Interviewer: The target is a FeoA-like domain-containing ferrous iron transporter protein from Gammaproteobacteria: MTQTAQQTDSSYSLAHARPGDLVRVTCVNADNQLKKRLVSMGVSINSRLHIIQRRGSATVVGFDASRIAIGGGMSRQIMVCAV

The starting nanobody, numbered sequentially like the target, is: QVQLVESGGGLVQPGGSLRLSCAASGFSIKDNTVGWYRQAPGKQRELVARFINARYTEYADSVKGRFTISGDNAKNTVYLQMNSLKPEDTAVYYCNAEVVPEDYVGPALDYWGQGTQVTVSS

Folding the sequences together gives this model.
């Protein structure tokens, strides 16, 4: 574990979130370059994301007025909880 | 890199048949949506058929009962079988995919092939 996540009872992988869910990011377990990319797109610890759809293993999320596609590899490295 | 390569177009008489192929690379058709669109001269590009997660199909009303979309997961290829062709089916047919690569974070992108010409003429 590369960092200690803030403990939540219902934390799970973004890769398993379902369309319609509203989630909050609890942990990002990606390397520094990918973390910076996520942050530049608005995805960081405590970000609130609407799950819009799944495209295969990828997750399309809503953040404010924007829609962000997150590949399956990245989705598996993002932990979330229900809001 | 995501690539889509169409083939199978040509000249055919009314009532004839053609099978279009869309060979995909850089993603798996079983986990994504691949569709066929067409554009006739002077007209807007329109949806023909969608193959959703290699399981579900959608068709434009104008082609229902005549066209069948299918796929071969082992070849990572989507097909459009076009039967009972009519002159109004004449168009350039484009393969389209809504794909998100494994390490991608950014705006959702559509990917398009180069197109293949279908001409239905007496």
């Amino acid at each position: 574990m590369t960092q200690t996540a803030q403990q939540t009872d219902s934390s799970y992988s973004l890769a398993h979130a379902r369309p319609g869910d509203l989630v909050r990011v609890t942990c990002v377990n990606a390397d520094n370059q990918l973390k910076k990319r996520l942050v530049s797109m608005g995805v960081s610890i405590n970000s609130r994301l609407h799950i819009i759809q799944r495209r295969g293993s990828a997750t399309v999320v809503g953040f404010d007025a924007s829609r962000i596609a997150i590949g399956g590899g990245m989705s598996r490295q993002i932990m979330v909880c229900a809001v | 890199q995501v690539q889509l390569v169409e083939s199978g177009g040509g000249l055919v008489q009314p009532g004839g048949s053609l099978r279009l192929s869309c060979a995909a690379s850089g993603f798996s058709i079983k986990d994504n949506t691949v569709g066929w669109y067409r554009q006739a001269p002077g007209k807007q590009r329109e949806l023909v058929a969608r193959f959703i997660n290699a399981r579900y199909t959608e068709y434009a009303d104008s082609v229902k009962g005549r066209f069948t979309i299918s796929g071969d997961n082992a070849k990572n290829t989507v097909y459009l079988q076009m039967n009972s062709l009519k002159p109004e089916d004449t168009a350039v047919y484009y393969c389209n995919a809504e794909v998100v690569p494994e390490d991608y974070v950014g705006p959702a992108l559509d990917y398009w092939g180069q197109g293949t010409q279908v001409t239905v003429s007496s």

Designer: None of these binders has been made or tested; structures and binding effects alike are predictions.

Interviewer: Is N32L/V100E/E102Y/Y104I expected to enhance or reduce affinity?

Designer: Expected to reduce it greatly, leaving no reliable pose. In the starting binder's CDR3, V100 packs against target R55, A58 and A69, and E102 forms a salt bridge with target R76. Charging the first and neutralizing the second could both hurt.

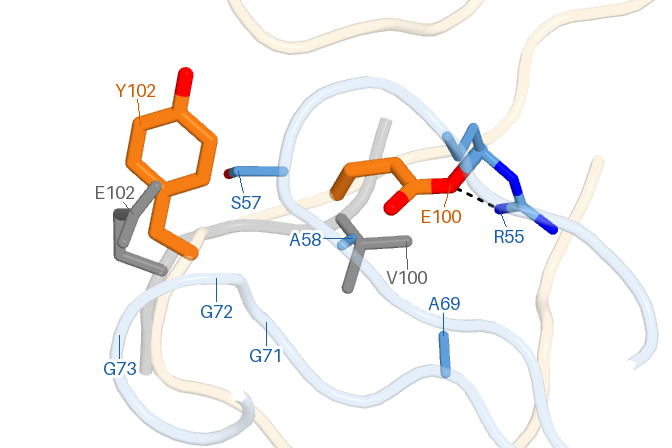
E102Y and V100E near target R55, A69 and G72, with old side chains gray, new ones orange and target residues blue. Dashes in these pictures mark polar contacts in a single prediction; the text counts only contacts that most of the models share.

Interviewer: How does binding shift, if at all, with D103N/V105P?

Designer: Sharply downward, in the prediction. Binder D103 only grazes the target, but V105 rests on its helical L38 and M74. Proline may distort the loop at this hydrophobic contact.

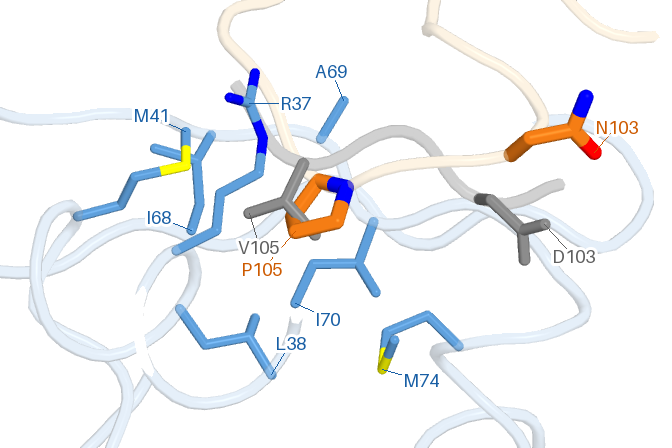
V105P and D103N near target L38 and M74.

Interviewer: With T33V/I52V/E102L/A108I, is binding tightened or loosened?

Designer: Predicted to be much tighter, so this becomes the parent. In CDR1, V33 now packs against target R55; in CDR2, V52 gains a backbone hydrogen bond with target G56. L102 gives up the salt bridge but keeps backbone bonds to target G73 and M74, while I108 makes only light contact. The unchanged binder D31 gains hydrogen bonds to target S57. Engaging CDR1 and CDR2 may explain the gain, though no single mutation can take credit.

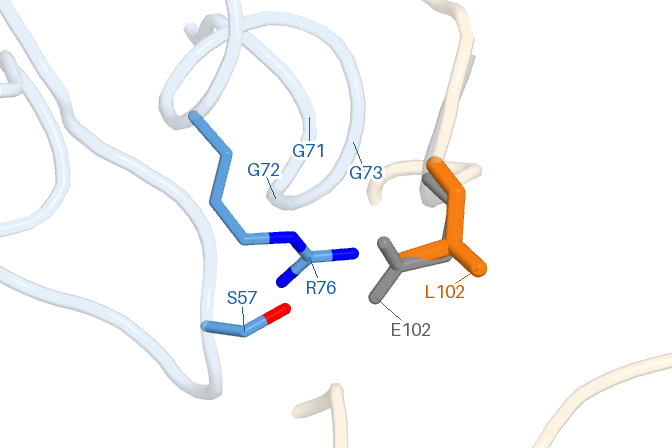
E102L near target G72, G73 and R76.

Interviewer: Does V52E/Y104R improve complementarity?

Designer: No, predicted binding worsens severely. Binder V52 and Y104 bond through their backbones to target G56 and G71. Charged replacements might unsettle that close approach, but no dependable pose emerges to confirm it.

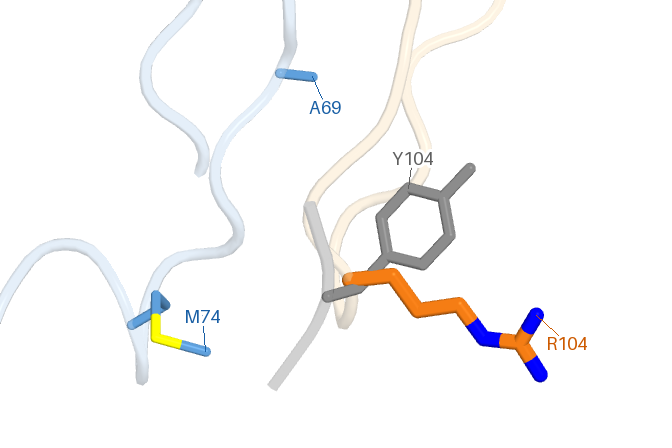
Y104R near target A69 and M74.

Interviewer: Should V52D/E98D/P101N/L102Y raise or lower affinity?

Designer: It is expected to lower it drastically. Binder E98 pairs with target R55, which the shorter aspartate may not reach. Position 52 again takes a charge, and losing P101 could loosen CDR3.

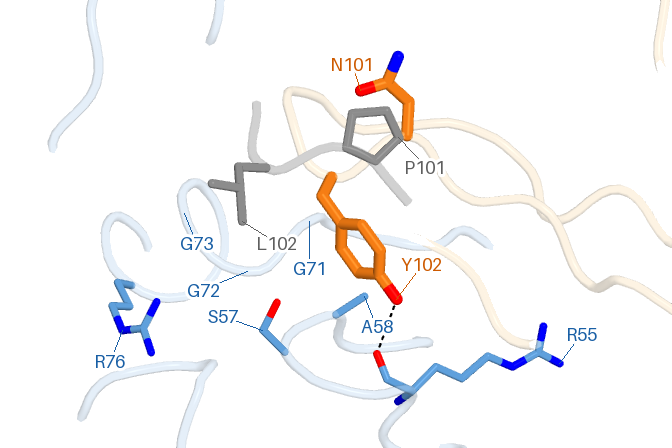
L102Y and P101N near target G71, G72 and G73.

Interviewer: Which way does binding move with N53D/G106A?

Designer: Far downward, as modelled. Binder N53 hydrogen-bonds to the backbone of target R54, and aspartate lacks its side-chain donor. Binder G106 pairs backbones with target A69, where even a methyl group might crowd the fit.

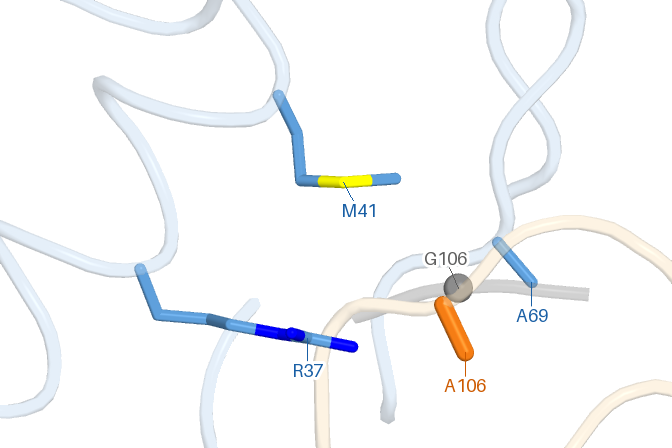
G106A near target R37, M41 and A69.

Interviewer: Does D31T/Y104L tighten or loosen binding?

Designer: It loosens it greatly, by the look of the prediction. Threonine may not reproduce binder D31's hydrogen bonding to target S57. Leucine could keep Y104's backbone bond to target G71, though the ring may help shape the loop.

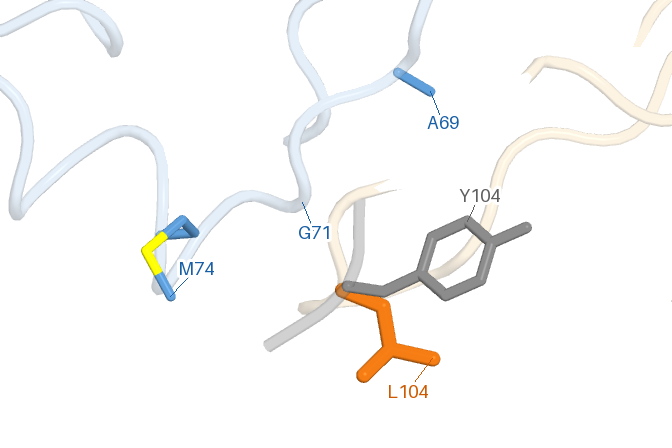
Y104L near target A69, G71 and M74.

Interviewer: Is the fit improved by D31F/V52I/L102E/V105P?

Designer: No, computed binding is much worse, with no convincing pose. Phenylalanine cannot make D31's side-chain hydrogen bond. Proline also replaces a valine that, in this parent, nestles among target R37, L38, M41, I68 and M74.

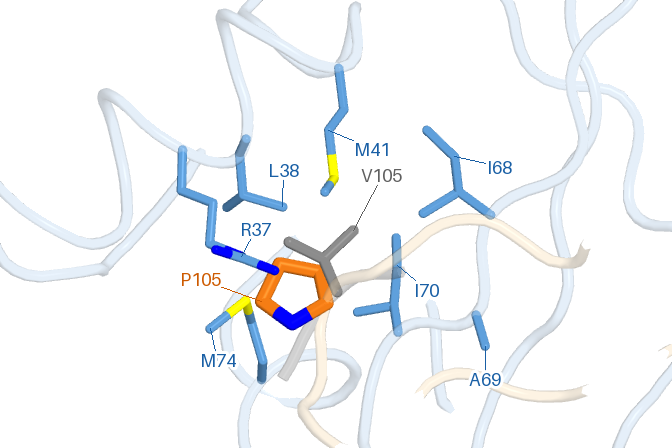
V105P near target L38, M41 and I68.

Interviewer: Is D31Y/V100L/L102E/V105F expected to be affinity-enhancing or affinity-reducing?

Designer: Strongly reducing, as predicted. Binder V100 lies against target A58 and A69, and V105 sits in that largely hydrophobic pocket. Larger residues may overfill both sites, while tyrosine could disrupt the bonds to target S57.

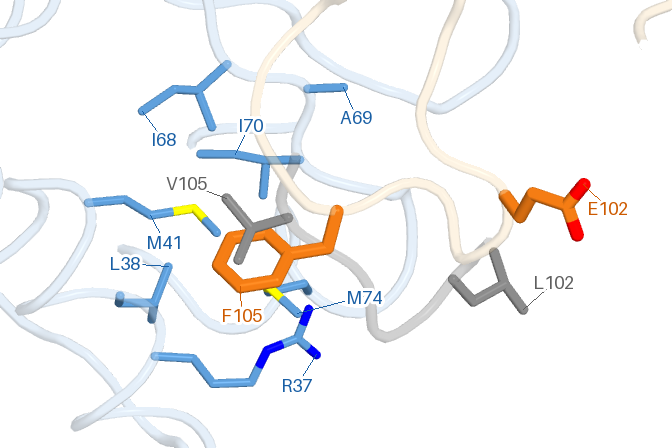
V105F and L102E, with target L38, M41 and M74.

Interviewer: How does binding shift with G106A/I108A?

Designer: Steeply downward, in the model. Binder I108 only brushes target R55, V60 and A69. Both variants carrying G106A lose a trustworthy pose, so I suspect the glycine matters, although it is never changed alone.

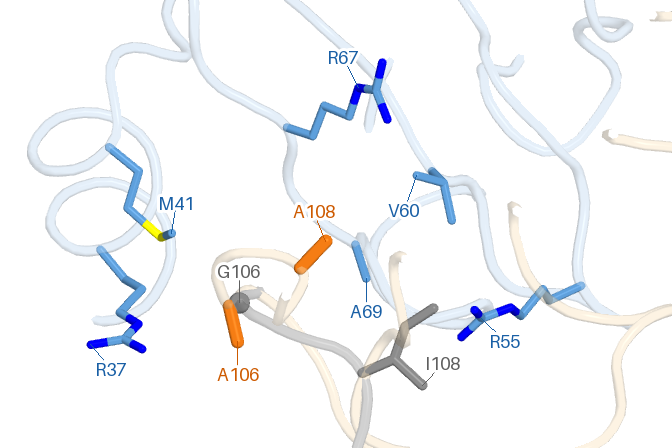
G106A and I108A near target V60 and A69.

Interviewer: With N53Y/L102F/Y104F/G106P, is binding tighter or looser?

Designer: Predicted to be far looser. Proline has no backbone NH and restricts the chain, probably spoiling G106's pairing with target A69. Tyrosine also replaces N53's compact amide beside target R54 and G56.

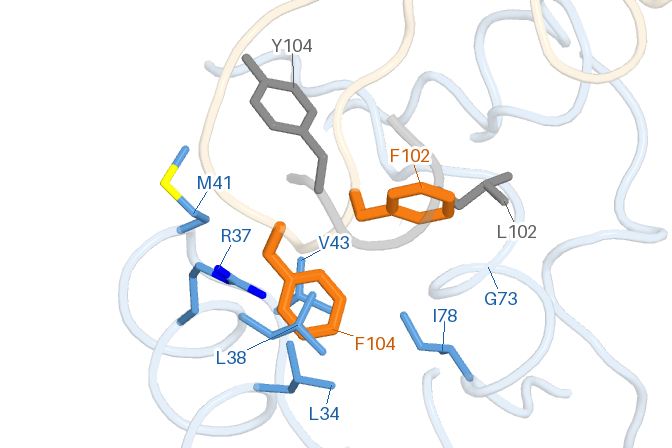
Y104F and L102F overlaid on the parent's pose, with target L34, L38 and G73.

Interviewer: Does E98R/P101G/L102V/D103E make the surfaces more complementary?

Designer: No, predicted binding falls heavily. Arginine puts a positive charge where binder E98 pairs with target R55, inviting repulsion. Glycine at 101 may also make the loop too flexible.

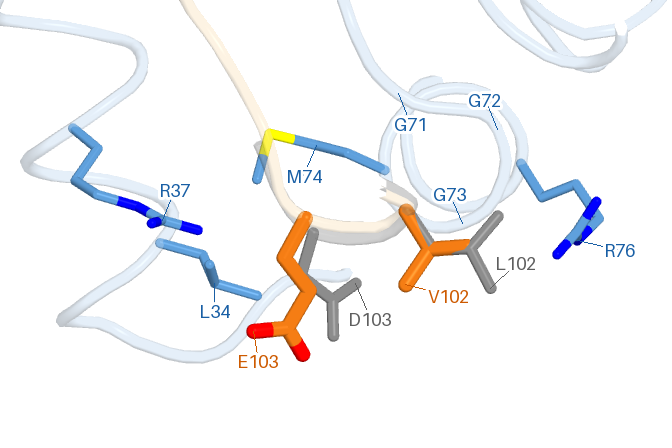
L102V and D103E near target G72, G73 and M74.

Interviewer: Is D103Q/D110N expected to enhance or reduce affinity?

Designer: Expected to enhance it, and this becomes the parent. Binder D103 skims target R37, G73 and M74; Q103 also reaches L34 and Q77, still lightly. Position 110 has no lasting contact before or after, and binder D31 loses one bond to target S57. Two negative charges go, but the contacts don't clearly explain the gain.

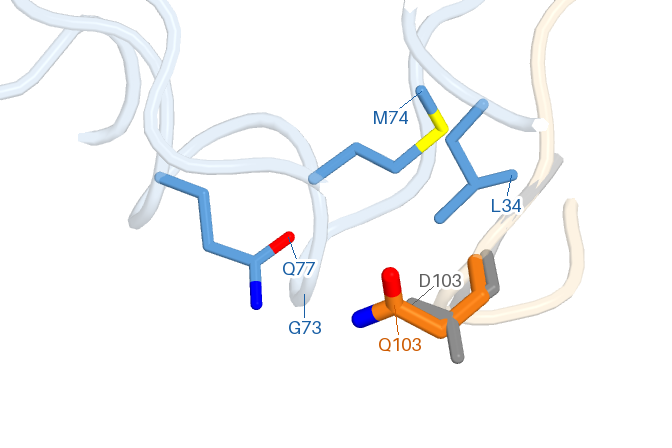
D103Q near target L34, M74 and Q77.

Interviewer: What happens to binding with L102F/I108M?

Designer: It shifts downward in the prediction. M108 packs more fully against target R55, V60 and A69, and F102 adds packing on target G73. However, position 102 loses its backbone bond to target M74, and binder D31 lets go of target S57. The extra packing apparently doesn't compensate.

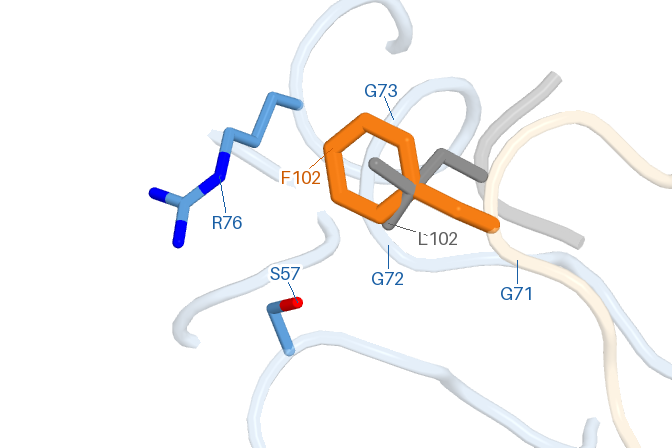
L102F near target G72 and G73.

Interviewer: Is binding tightened or loosened by V33Q/N53W/P101H/G106W?

Designer: Greatly loosened, as computed, with no credible pose. Tryptophans replace binder N53 and G106, which both sit close to the target's backbone, so crowding is plausible. Glutamine also makes V33's contact with target R55 polar.

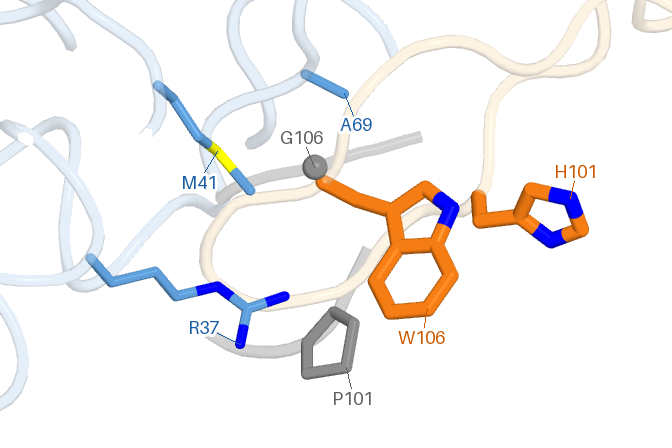
G106W and P101H, with target R37, M41 and A69.

Interviewer: Does N32L/V33F improve complementarity?

Designer: No, modelled binding worsens a great deal. F33 packs against target R55 as valine does, but L32 loses a glancing contact with target G56, and neighbouring binder D31 detaches from target S57. The added bulk may displace CDR1.

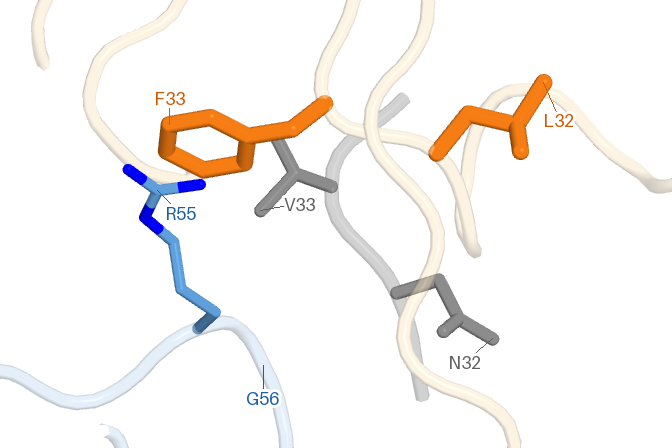
V33F and N32L near target R55 and G56.

Interviewer: Should E98D/V100I/P101I/L102R enhance or reduce affinity?

Designer: It is expected to reduce it sharply. D98 trades the salt bridge to target R55 for a hydrogen bond, and R102 brings positive charge near target R76. I100 adds packing on R55 and I101 remains peripheral, while binder D31 again loses target S57. Poorer charge matching probably contributes.

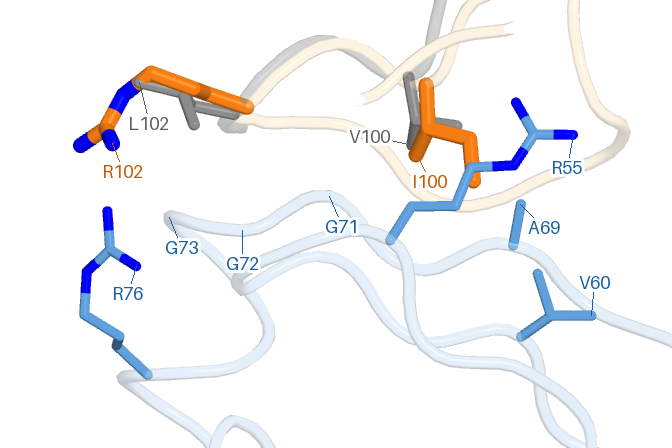
L102R and V100I near target R55, A69 and R76.

Interviewer: How does binding shift with V52I/Y56R/L102E/Q103N?

Designer: Downward, in the prediction. E102 restores the salt bridge with target R76, and N103 hydrogen-bonds with target R37. But I52 loses the backbone bond to target G56, and binder D31 comes away from target S57. Binder position 56 has no stable contact either way.

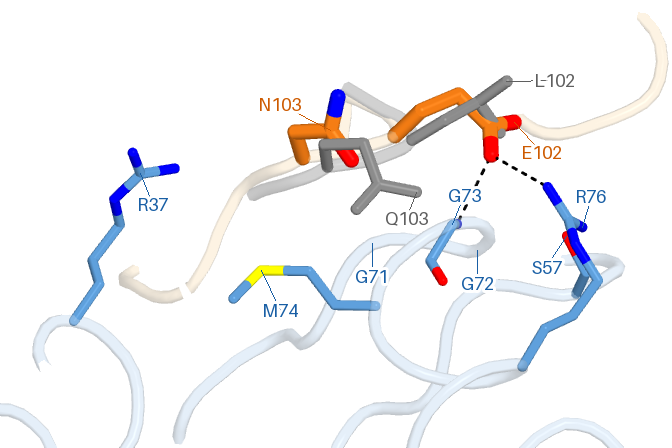
L102E and Q103N near target R37, G73 and R76.

Interviewer: With just L102E/Q103N, is binding tightened or loosened?

Designer: Predicted to be loosened. E102 again pairs with target R76, while the shorter N103 only skims target G73 and M74. Binder D31 loses target S57 even without the CDR2 mutations, suggesting that changes in CDR3 can affect how CDR1 sits.

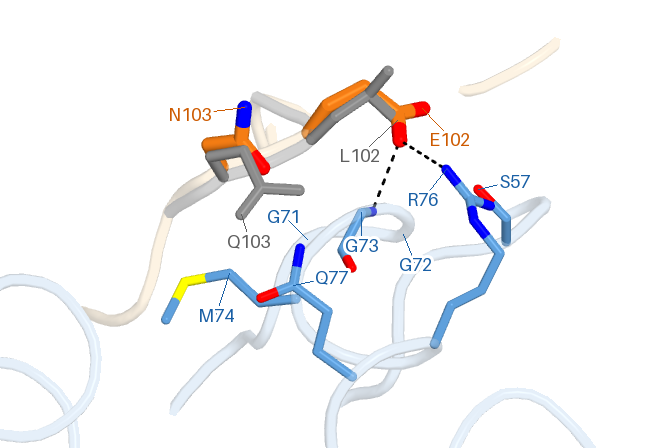
L102E and Q103N near target M74, R76 and Q77.

Interviewer: Which design comes out best overall?

Designer: The one carrying T33V/I52V/E102L/D103Q/A108I/D110N, with a confidently modelled interface and far better predicted binding than the start: QVQLVESGGGLVQPGGSLRLSCAASGFSIKDNVVGWYRQAPGKQRELVARFVNARYTEYADSVKGRFTISGDNAKNTVYLQMNSLKPEDTAVYYCNAEVVPLQYVGPILNYWGQGTQVTVSS

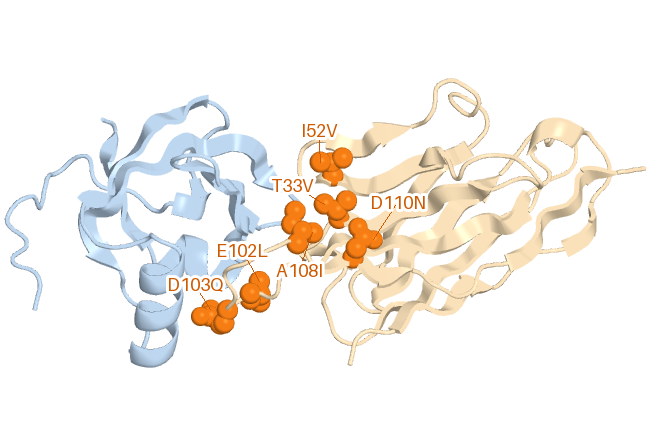
The final complex, target pale blue and binder pale orange, with side chains that differ from the start as orange spheres.

Interviewer: What does this target want from a binder?

Designer: The predictions favor close backbone pairing supported by compact side chains. Binder V52 bonds with target G56, L102 with G73 and M74, Y104 with G71, and G106 with A69. Small hydrophobic valines suit binder positions 33, against target R55; 100, against A58 and A69; and 105, in the pocket around L38, M41 and M74.

They also favor glutamate at binder 98 for target R55, asparagine at 53 for the backbone of target R54, and aspartate at 31 for target S57. That last contact disappears in every weaker variant of the final design that keeps a reliable pose. Neutral Q103 and N110 are favored as a pair.

Because mutations always come in groups, the cautions are inferences: avoid bulk in CDR1, charge at 52, proline or a ring at 105, replacing G106, and positive charges facing target R55 or R76. An added salt bridge or extra packing is not predicted to pay when the hold on target S57 is lost.